A glutamate near the target's C-terminus stood out in this site, a negative charge beside a hydrophobic patch of phenylalanine, valine and isoleucine. The target was a helix-turn-helix transcriptional regulator, and the binder was a nanobody. All structures and outcomes here were computed predictions, with no affinity measurements behind them.

Target sequence: MIAVNKLKGKIAEQGMNMTTFAKSIDLDYSSLYRRLEGQVSFTVSDVKKITKVLHLENEDIVNIFFAKEIA

Starting nanobody: QVQLQESGGGLVQAGGSLRLSCVASGRTVEDLVMVWFRQAPGKERKFVAAIALTVTHYAESVKGRFTISRDNAKNTVHLQMNSLKPEDTAVYYCHSHEYGLREEYWGKGTQVTVSS

Modelled complex:
Amino acid sequence: MIAVNKLKGKIAEQGMNMTTFAKSIDLDYSSLYRRLEGQVSFTVSDVKKITKVLHLENEDIVNIFFAKEIA
Amino acid sequence: QVQLQESGGGLVQAGGSLRLSCVASGRTVEDLVMVWFRQAPGKERKFVAAIALTVTHYAESVKGRFTISRDNAKNTVHLQMNSLKPEDTAVYYCHSHEYGLREEYWGKGTQVTVSS
């Protein structure tokens, strides 16, 4: 499970809404929403695109995608 | 559908080294968050190290002594443990999950015992 609110914060920092963000990572809105709800996993390709689009650093990746493991 | 099997545990003297392996089946380790946890007798399970994509992360107590790595050809994750201390004595568990999914996968653990 990912830290959805932290991811949304990064999206907002880049001036994007969820529809624009979905397009930037080659997803439609409903596909992104299902991933955020935990119905479908993000692929490695998805995570790589997210990292690039949002300019995530290693700390951001840990806090968004690994937070449960290290808490 | 993901199965994890740990190996490489054993008895070692303080200051020694061990190399743990976790072989995955059902999924490619490159596509997963792979984590080592450990549990000492009577204690809660604690995070040791994780690897995902190109990112590694370590518990402070093992930083500089342990190294996590991934061998994609063998679908295996390793934990190289150097400068072992009696405090490192625990059952070591391999753990994985997919990005954003609720499902978690656990191995059955491998015992590491470090004698003084």

Numbering ran sequentially along each chain, not by an antibody scheme. The glutamate, target E69, formed a hydrogen bond with binder H97 in CDR3. In the same loop, Y99 paired its backbone with target F42, and E104 made a salt bridge with target K68. CDR2 covered much of the hydrophobic patch. This nanobody was the first baseline, the design on which variants were built and against which they were judged.

### Variant 1

L53R+L101Y was predicted to destabilize the complex greatly. L53 in CDR2 had rested on target V44, V47 and K48, and L101 in CDR3 on target V40 and S41. No reliable pose emerged. Arginine plausibly clashed in character with the valines and lysine, although the tyrosine may have contributed.

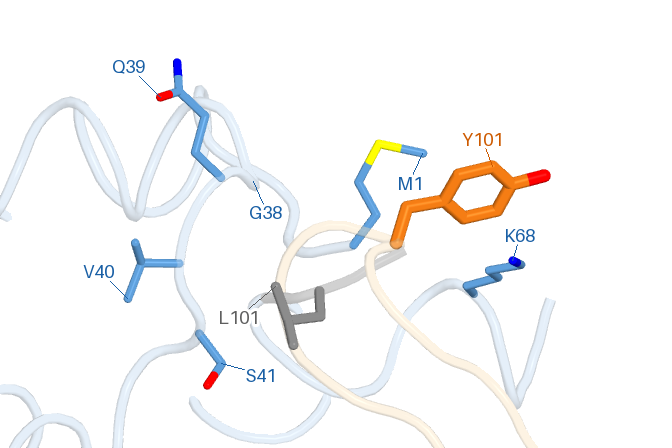
L101Y, overlaid on the earlier pose, with the old side chain gray, the new one orange, and target residues including V40 and S41 blue. These views use one predicted model apiece and draw its polar contacts as dashes; the text goes by what most predictions agree on, which may be fewer bonds.

### Variant 2

G100Y+L101H was inferior by the score. G100 had only grazed target residues including M1, I2 and F42. The variant could not be placed with confidence, so crowding by the neighboring rings remained a guess.

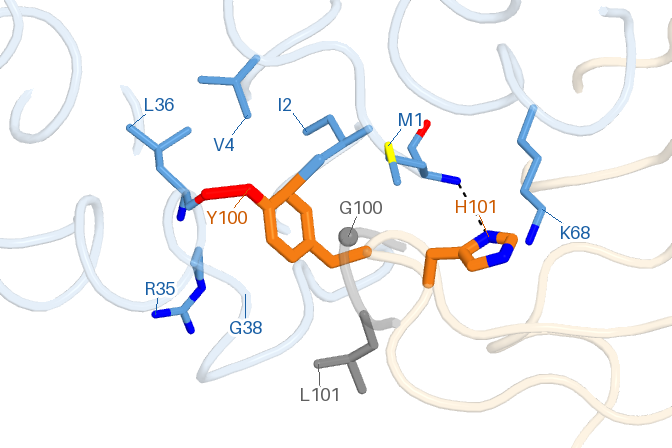
G100Y+L101H with target M1, I2, R35 and G38.

### Variant 3

Y99F+L101G was predicted to stabilize the complex greatly and became the baseline. F99 kept the backbone hydrogen bond to target F42 and the packing against target F42, V47 and F65, while G101 gave up the leucine's contacts. Binder V55 and H57 gained target F66, though binder V33, F37 and F47 lost contacts. Removing a hydroxyl may have suited the nonpolar pocket, and glycine may have relaxed the loop.

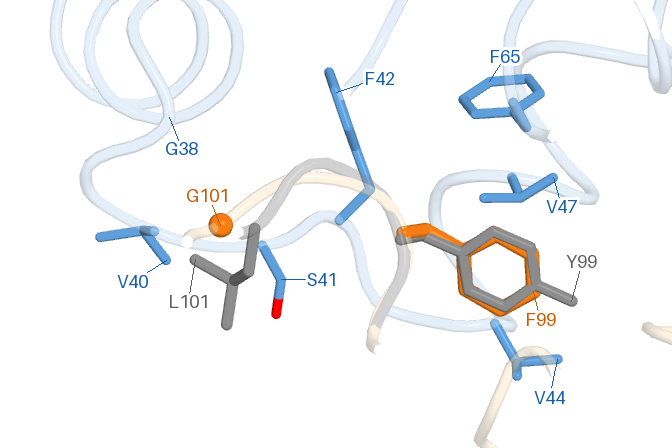
Y99F+L101G with target V40, S41, F42, V47 and F65.

### Variant 4

By the score, E30Y+F99T was far inferior. E30 in CDR1 had hardly reached target V44, whereas F99 had occupied the pocket. The new pose was uncertain, but a small, polar threonine probably could not replace the ring.

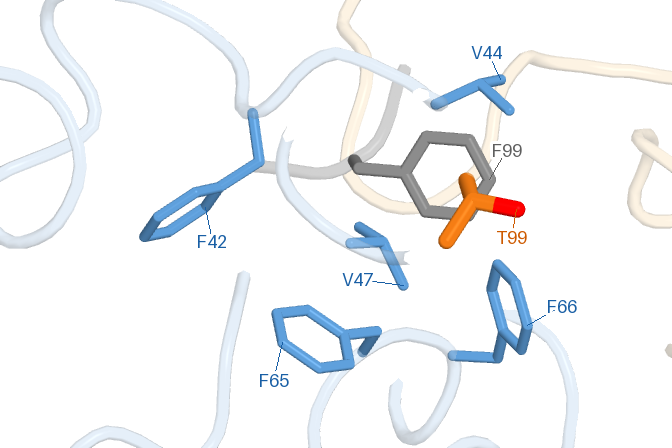
F99T with target F42, V47 and F65.

### Variant 5

Strong destabilization was predicted for V55P+G100Q. V55 in CDR2 had lain against target I61 and F66, while G100 made only glancing contact. No dependable pose resulted. Proline restricts the backbone and might have distorted CDR2.

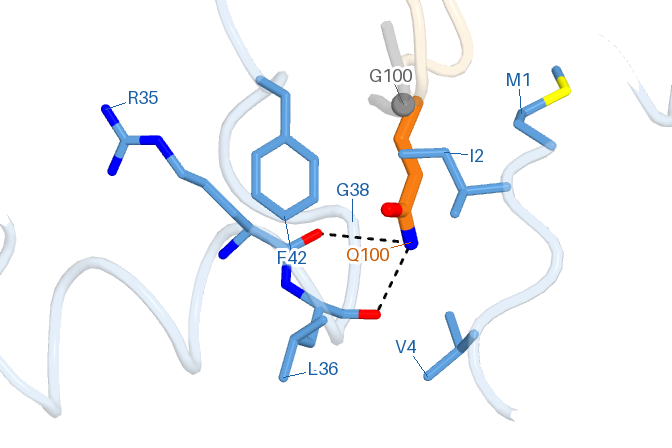
G100Q with target M1, I2 and F42.

### Variant 6

F99Y+E104I proved far inferior by the score. Y99 kept the pocket contacts and backbone bond, but I104 lost the salt bridge to target K68. The missing charge, the restored hydroxyl or both could have been responsible.

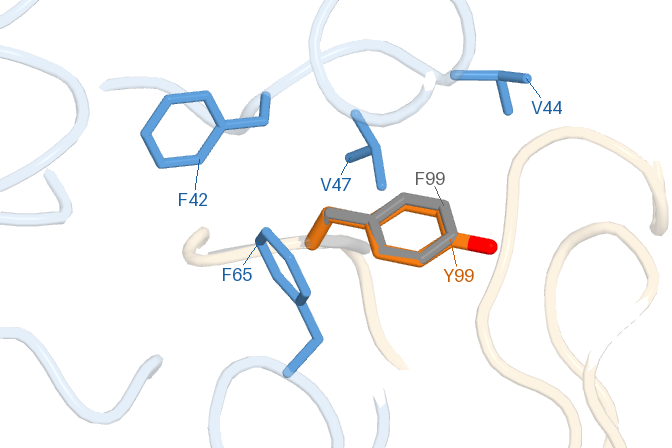
F99Y with target F42, V44, V47 and F65.

### Variant 7

V33T+V55D was predicted to destabilize the complex severely. V33 in CDR1 had just brushed target E69, and V55 had covered target I61 and F66. The pose was unresolved, though burying aspartate against those hydrophobic residues would likely have been costly.

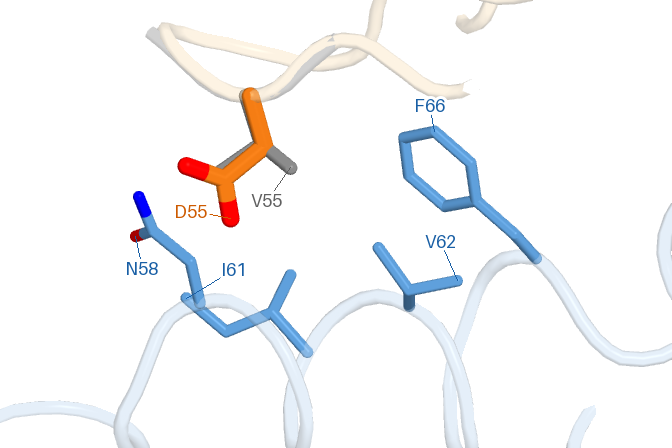
V55D, overlaid on the earlier pose, with target N58, I61, V62 and F66.

### Variant 8

T28S+G101L came out far inferior by the score. Position 28 in CDR1 had no lasting target contact before or after, and the restored leucine merely skimmed target M1 and S41. This suggested that glycine at 101 had contributed to the earlier gain, perhaps through backbone freedom.

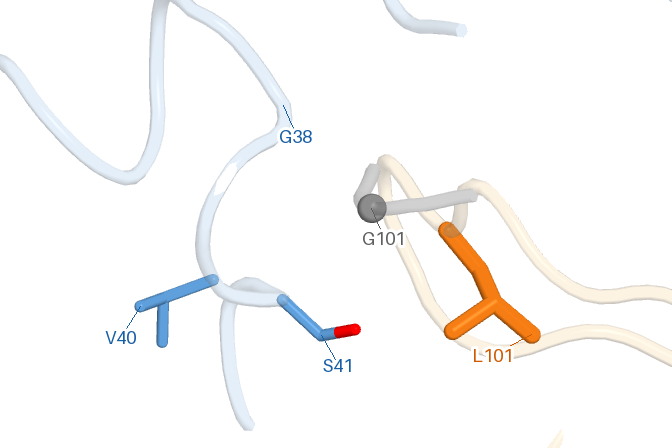
G101L with target G38, V40 and S41.

### Variant 9

For L53Y+G100A, the prediction was a much less stable complex. Y53 kept target V47 but exchanged target V44 for K48, and A100 met target M1. The flat ring may have fitted the valines less well than leucine, but the edits were not separated.

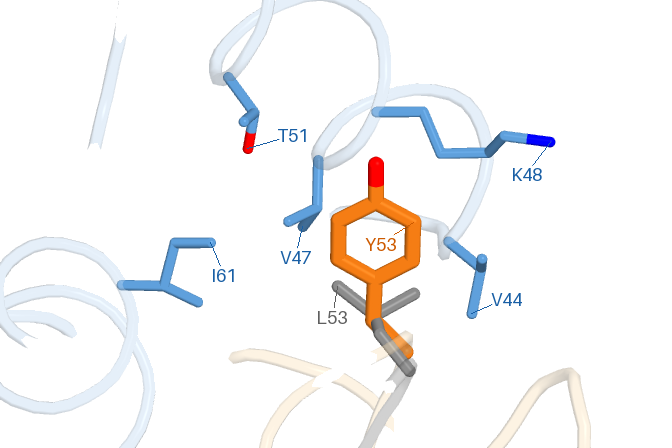
L53Y with target V44, V47 and K48.

### Variant 10

The score rated L53Q+H97K far inferior. L53 had covered target V44 and V47, and H97 had bonded to target E69. Lysine might have been expected to attract that glutamate, yet no credible pose appeared. Its length, or glutamine's polarity, may have interfered.

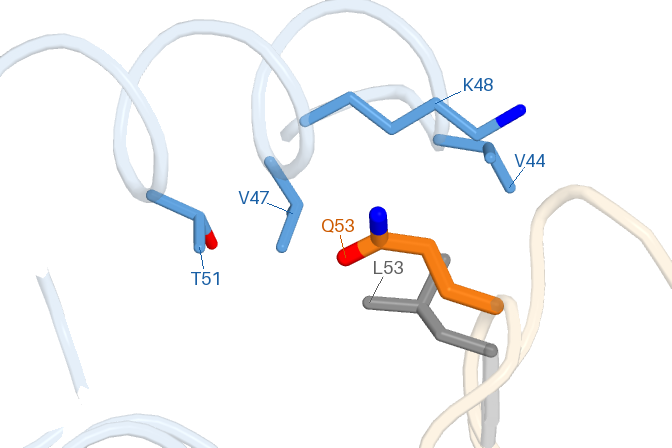
L53Q with target V44, V47 and K48.

### Variant 11

G101E+R102P was predicted to destabilize the complex sharply. Both original residues had touched the target only lightly, around its G38, so lost contacts explained little. With the pose undetermined, a stiffened CDR3 was only a possibility.

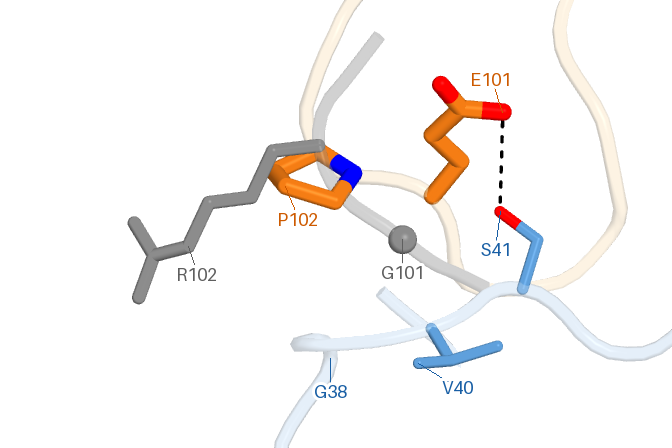
G101E+R102P with target G38, V40 and S41.

### Variant 12

I51V+G100L was about level by the score and was not kept. Position 51 in CDR2 stayed at the fringe of target F66, while L100 reached target F42, I64 and F65. However, binder E98 lost its hydrogen bond to target S41, and binder E104 its salt bridge. New hydrophobic packing apparently offset lost polar interactions.

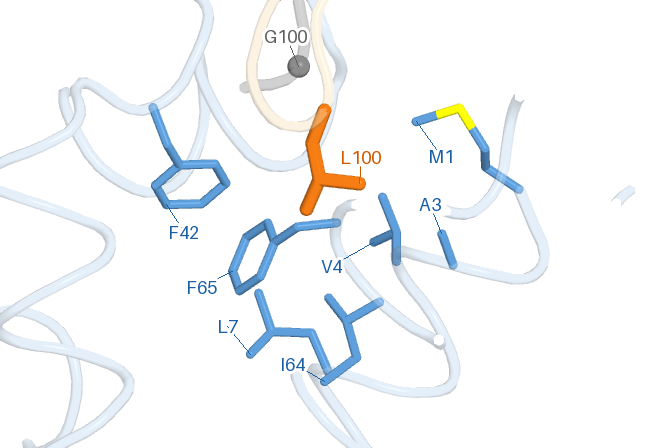
G100L with target F42, I64 and F65.

### Variant 13

V35P+F99H brought a large predicted destabilization. V35 had touched target E69, and F99 had sat against target F42, V47 and F65. No trustworthy pose was found. Proline could have disrupted its strand, and histidine was perhaps too polar for the pocket.

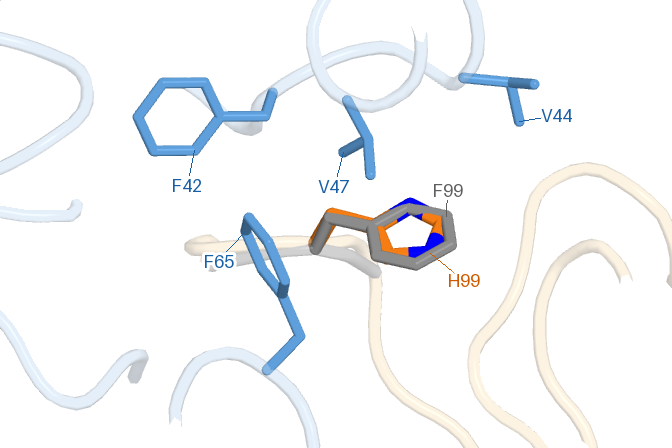
F99H with target F42, V47 and F65.

### Variant 14

V33L+H97S was far superior by the score and became the baseline. The longer L33 settled against target F66 and E69, while S97 preserved the hydrogen bond to E69 with less bulk. Framework residues F37 and F47 regained target E69 and I70, respectively, and binder E98 traded its hydrogen bond with target S41 for contact with target T43. Serine may have made room for leucine, but neither edit was tested alone.

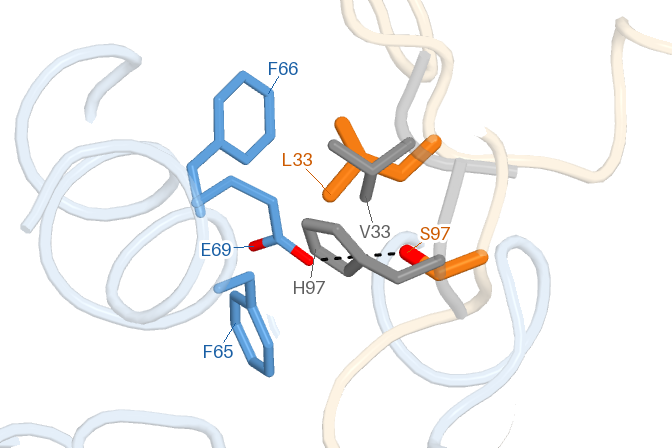
V33L+H97S with target F65, F66 and E69.

### Variant 15

L33Y+A52M was predicted to destabilize the complex. Y33 added a hydrogen bond to target E69, and M52 extended beyond target F66 to V44 and V47. Meanwhile binder L53 lost target V47, and binder F47 and V55 also shed contacts. The larger side chains seemed to displace their neighbors.

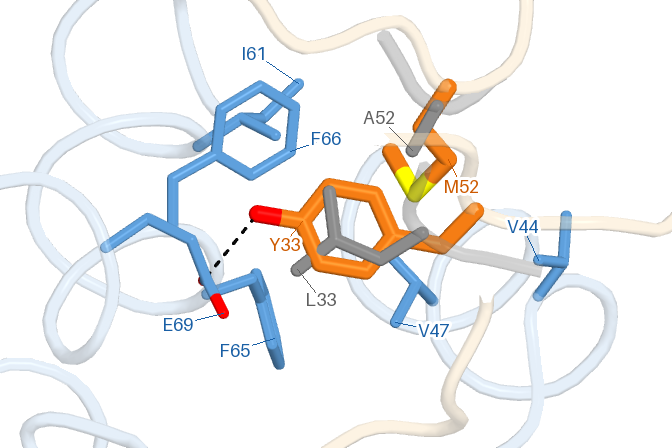
L33Y+A52M with target V44, V47, F66 and E69.

### Variant 16

S97A+E98K ranked as inferior by the score. Alanine lost the hydrogen bond to target E69, and K98 kept target S41 but not T43. Binder F99 also lost some packing. Depriving the glutamate of a partner was a plausible cost, though the charge reversal confounded it.

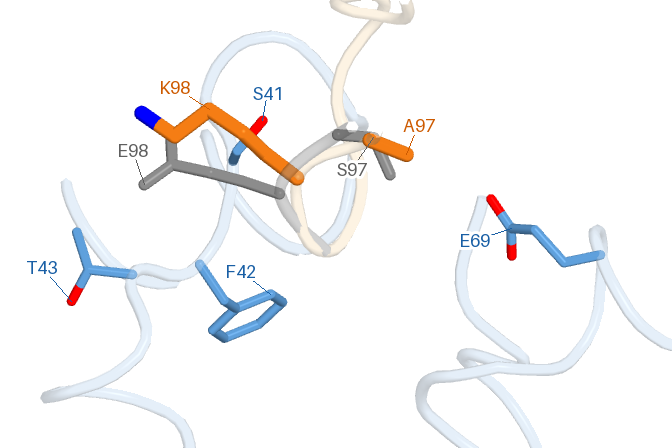
S97A+E98K with target S41, T43 and E69.

### Variant 17

With L33I+G101F, the complex was predicted to be greatly destabilized. I33 still contacted target F66 and E69. F101 spread over target Q39, V40 and S41 but lacked the backbone hydrogen bond that G101 made to S41 in this baseline. Loop geometry may have mattered more than added surface.

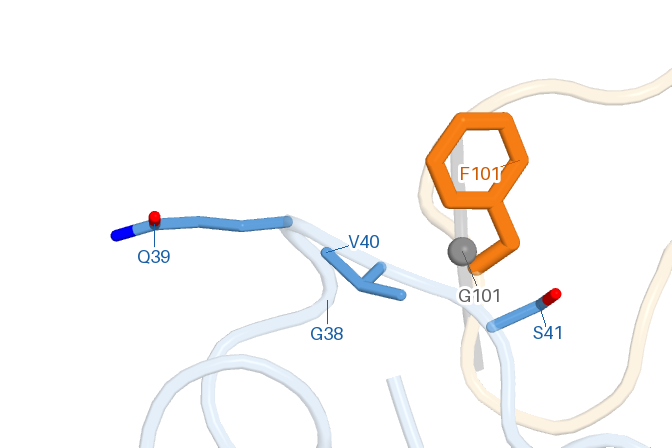
G101F with target Q39, V40 and S41.

### Variant 18

F99Y+E104T was far inferior by the score. Y99 retained the backbone bond but lost target F66, and T104 scarcely reached target K68. As in variant 6, the added hydroxyl and the broken salt bridge could not be told apart as causes.

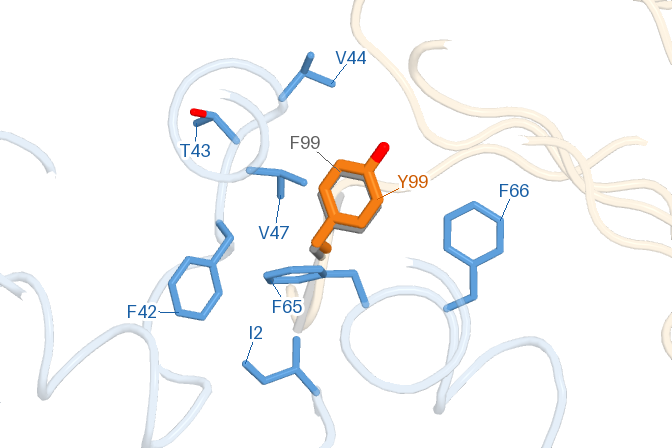
F99Y with target F42, V47, F65 and F66.

### What the predictions favored

The best design was variant 14, carrying V33L+H97S+Y99F+L101G. It was far superior to the start by the score, and its interface was modelled with confidence.

Final sequence: QVQLQESGGGLVQAGGSLRLSCVASGRTVEDLLMVWFRQAPGKERKFVAAIALTVTHYAESVKGRFTISRDNAKNTVHLQMNSLKPEDTAVYYCHSSEFGGREEYWGKGTQVTVSS

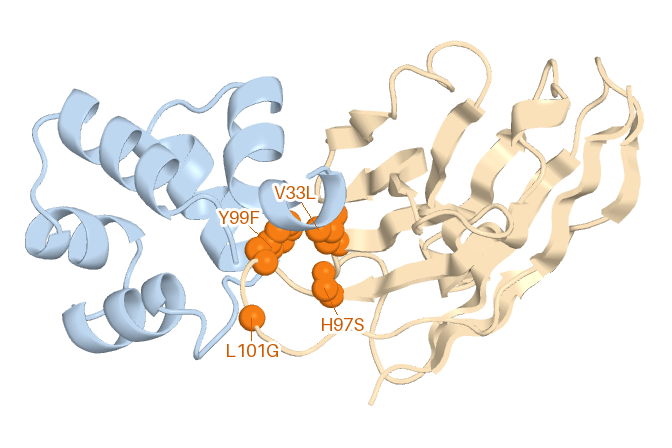
The whole final complex, with the target pale blue, the binder pale orange and side chains that differ from the start as orange spheres.

The predictions favored phenylalanine at binder position 99, its backbone paired with target F42 and its ring among target F42, V47 and F65. Aliphatic side chains of modest size, binder L33, A52, L53 and V55, covered the adjoining hydrophobic surface. The target's charges had suitable partners: a small hydrogen-bond donor at 97 for target E69, and glutamate at 104 for target K68. Glycine was preferred at 101, where the backbone bonded to target S41.

Because edits came in pairs, the warnings were inferences. The predictions argued against polar or charged residues at 53, 55 and 99, side chains at 101, proline at the interface, combined bulk at 33 and 52, and removing the charge at 104.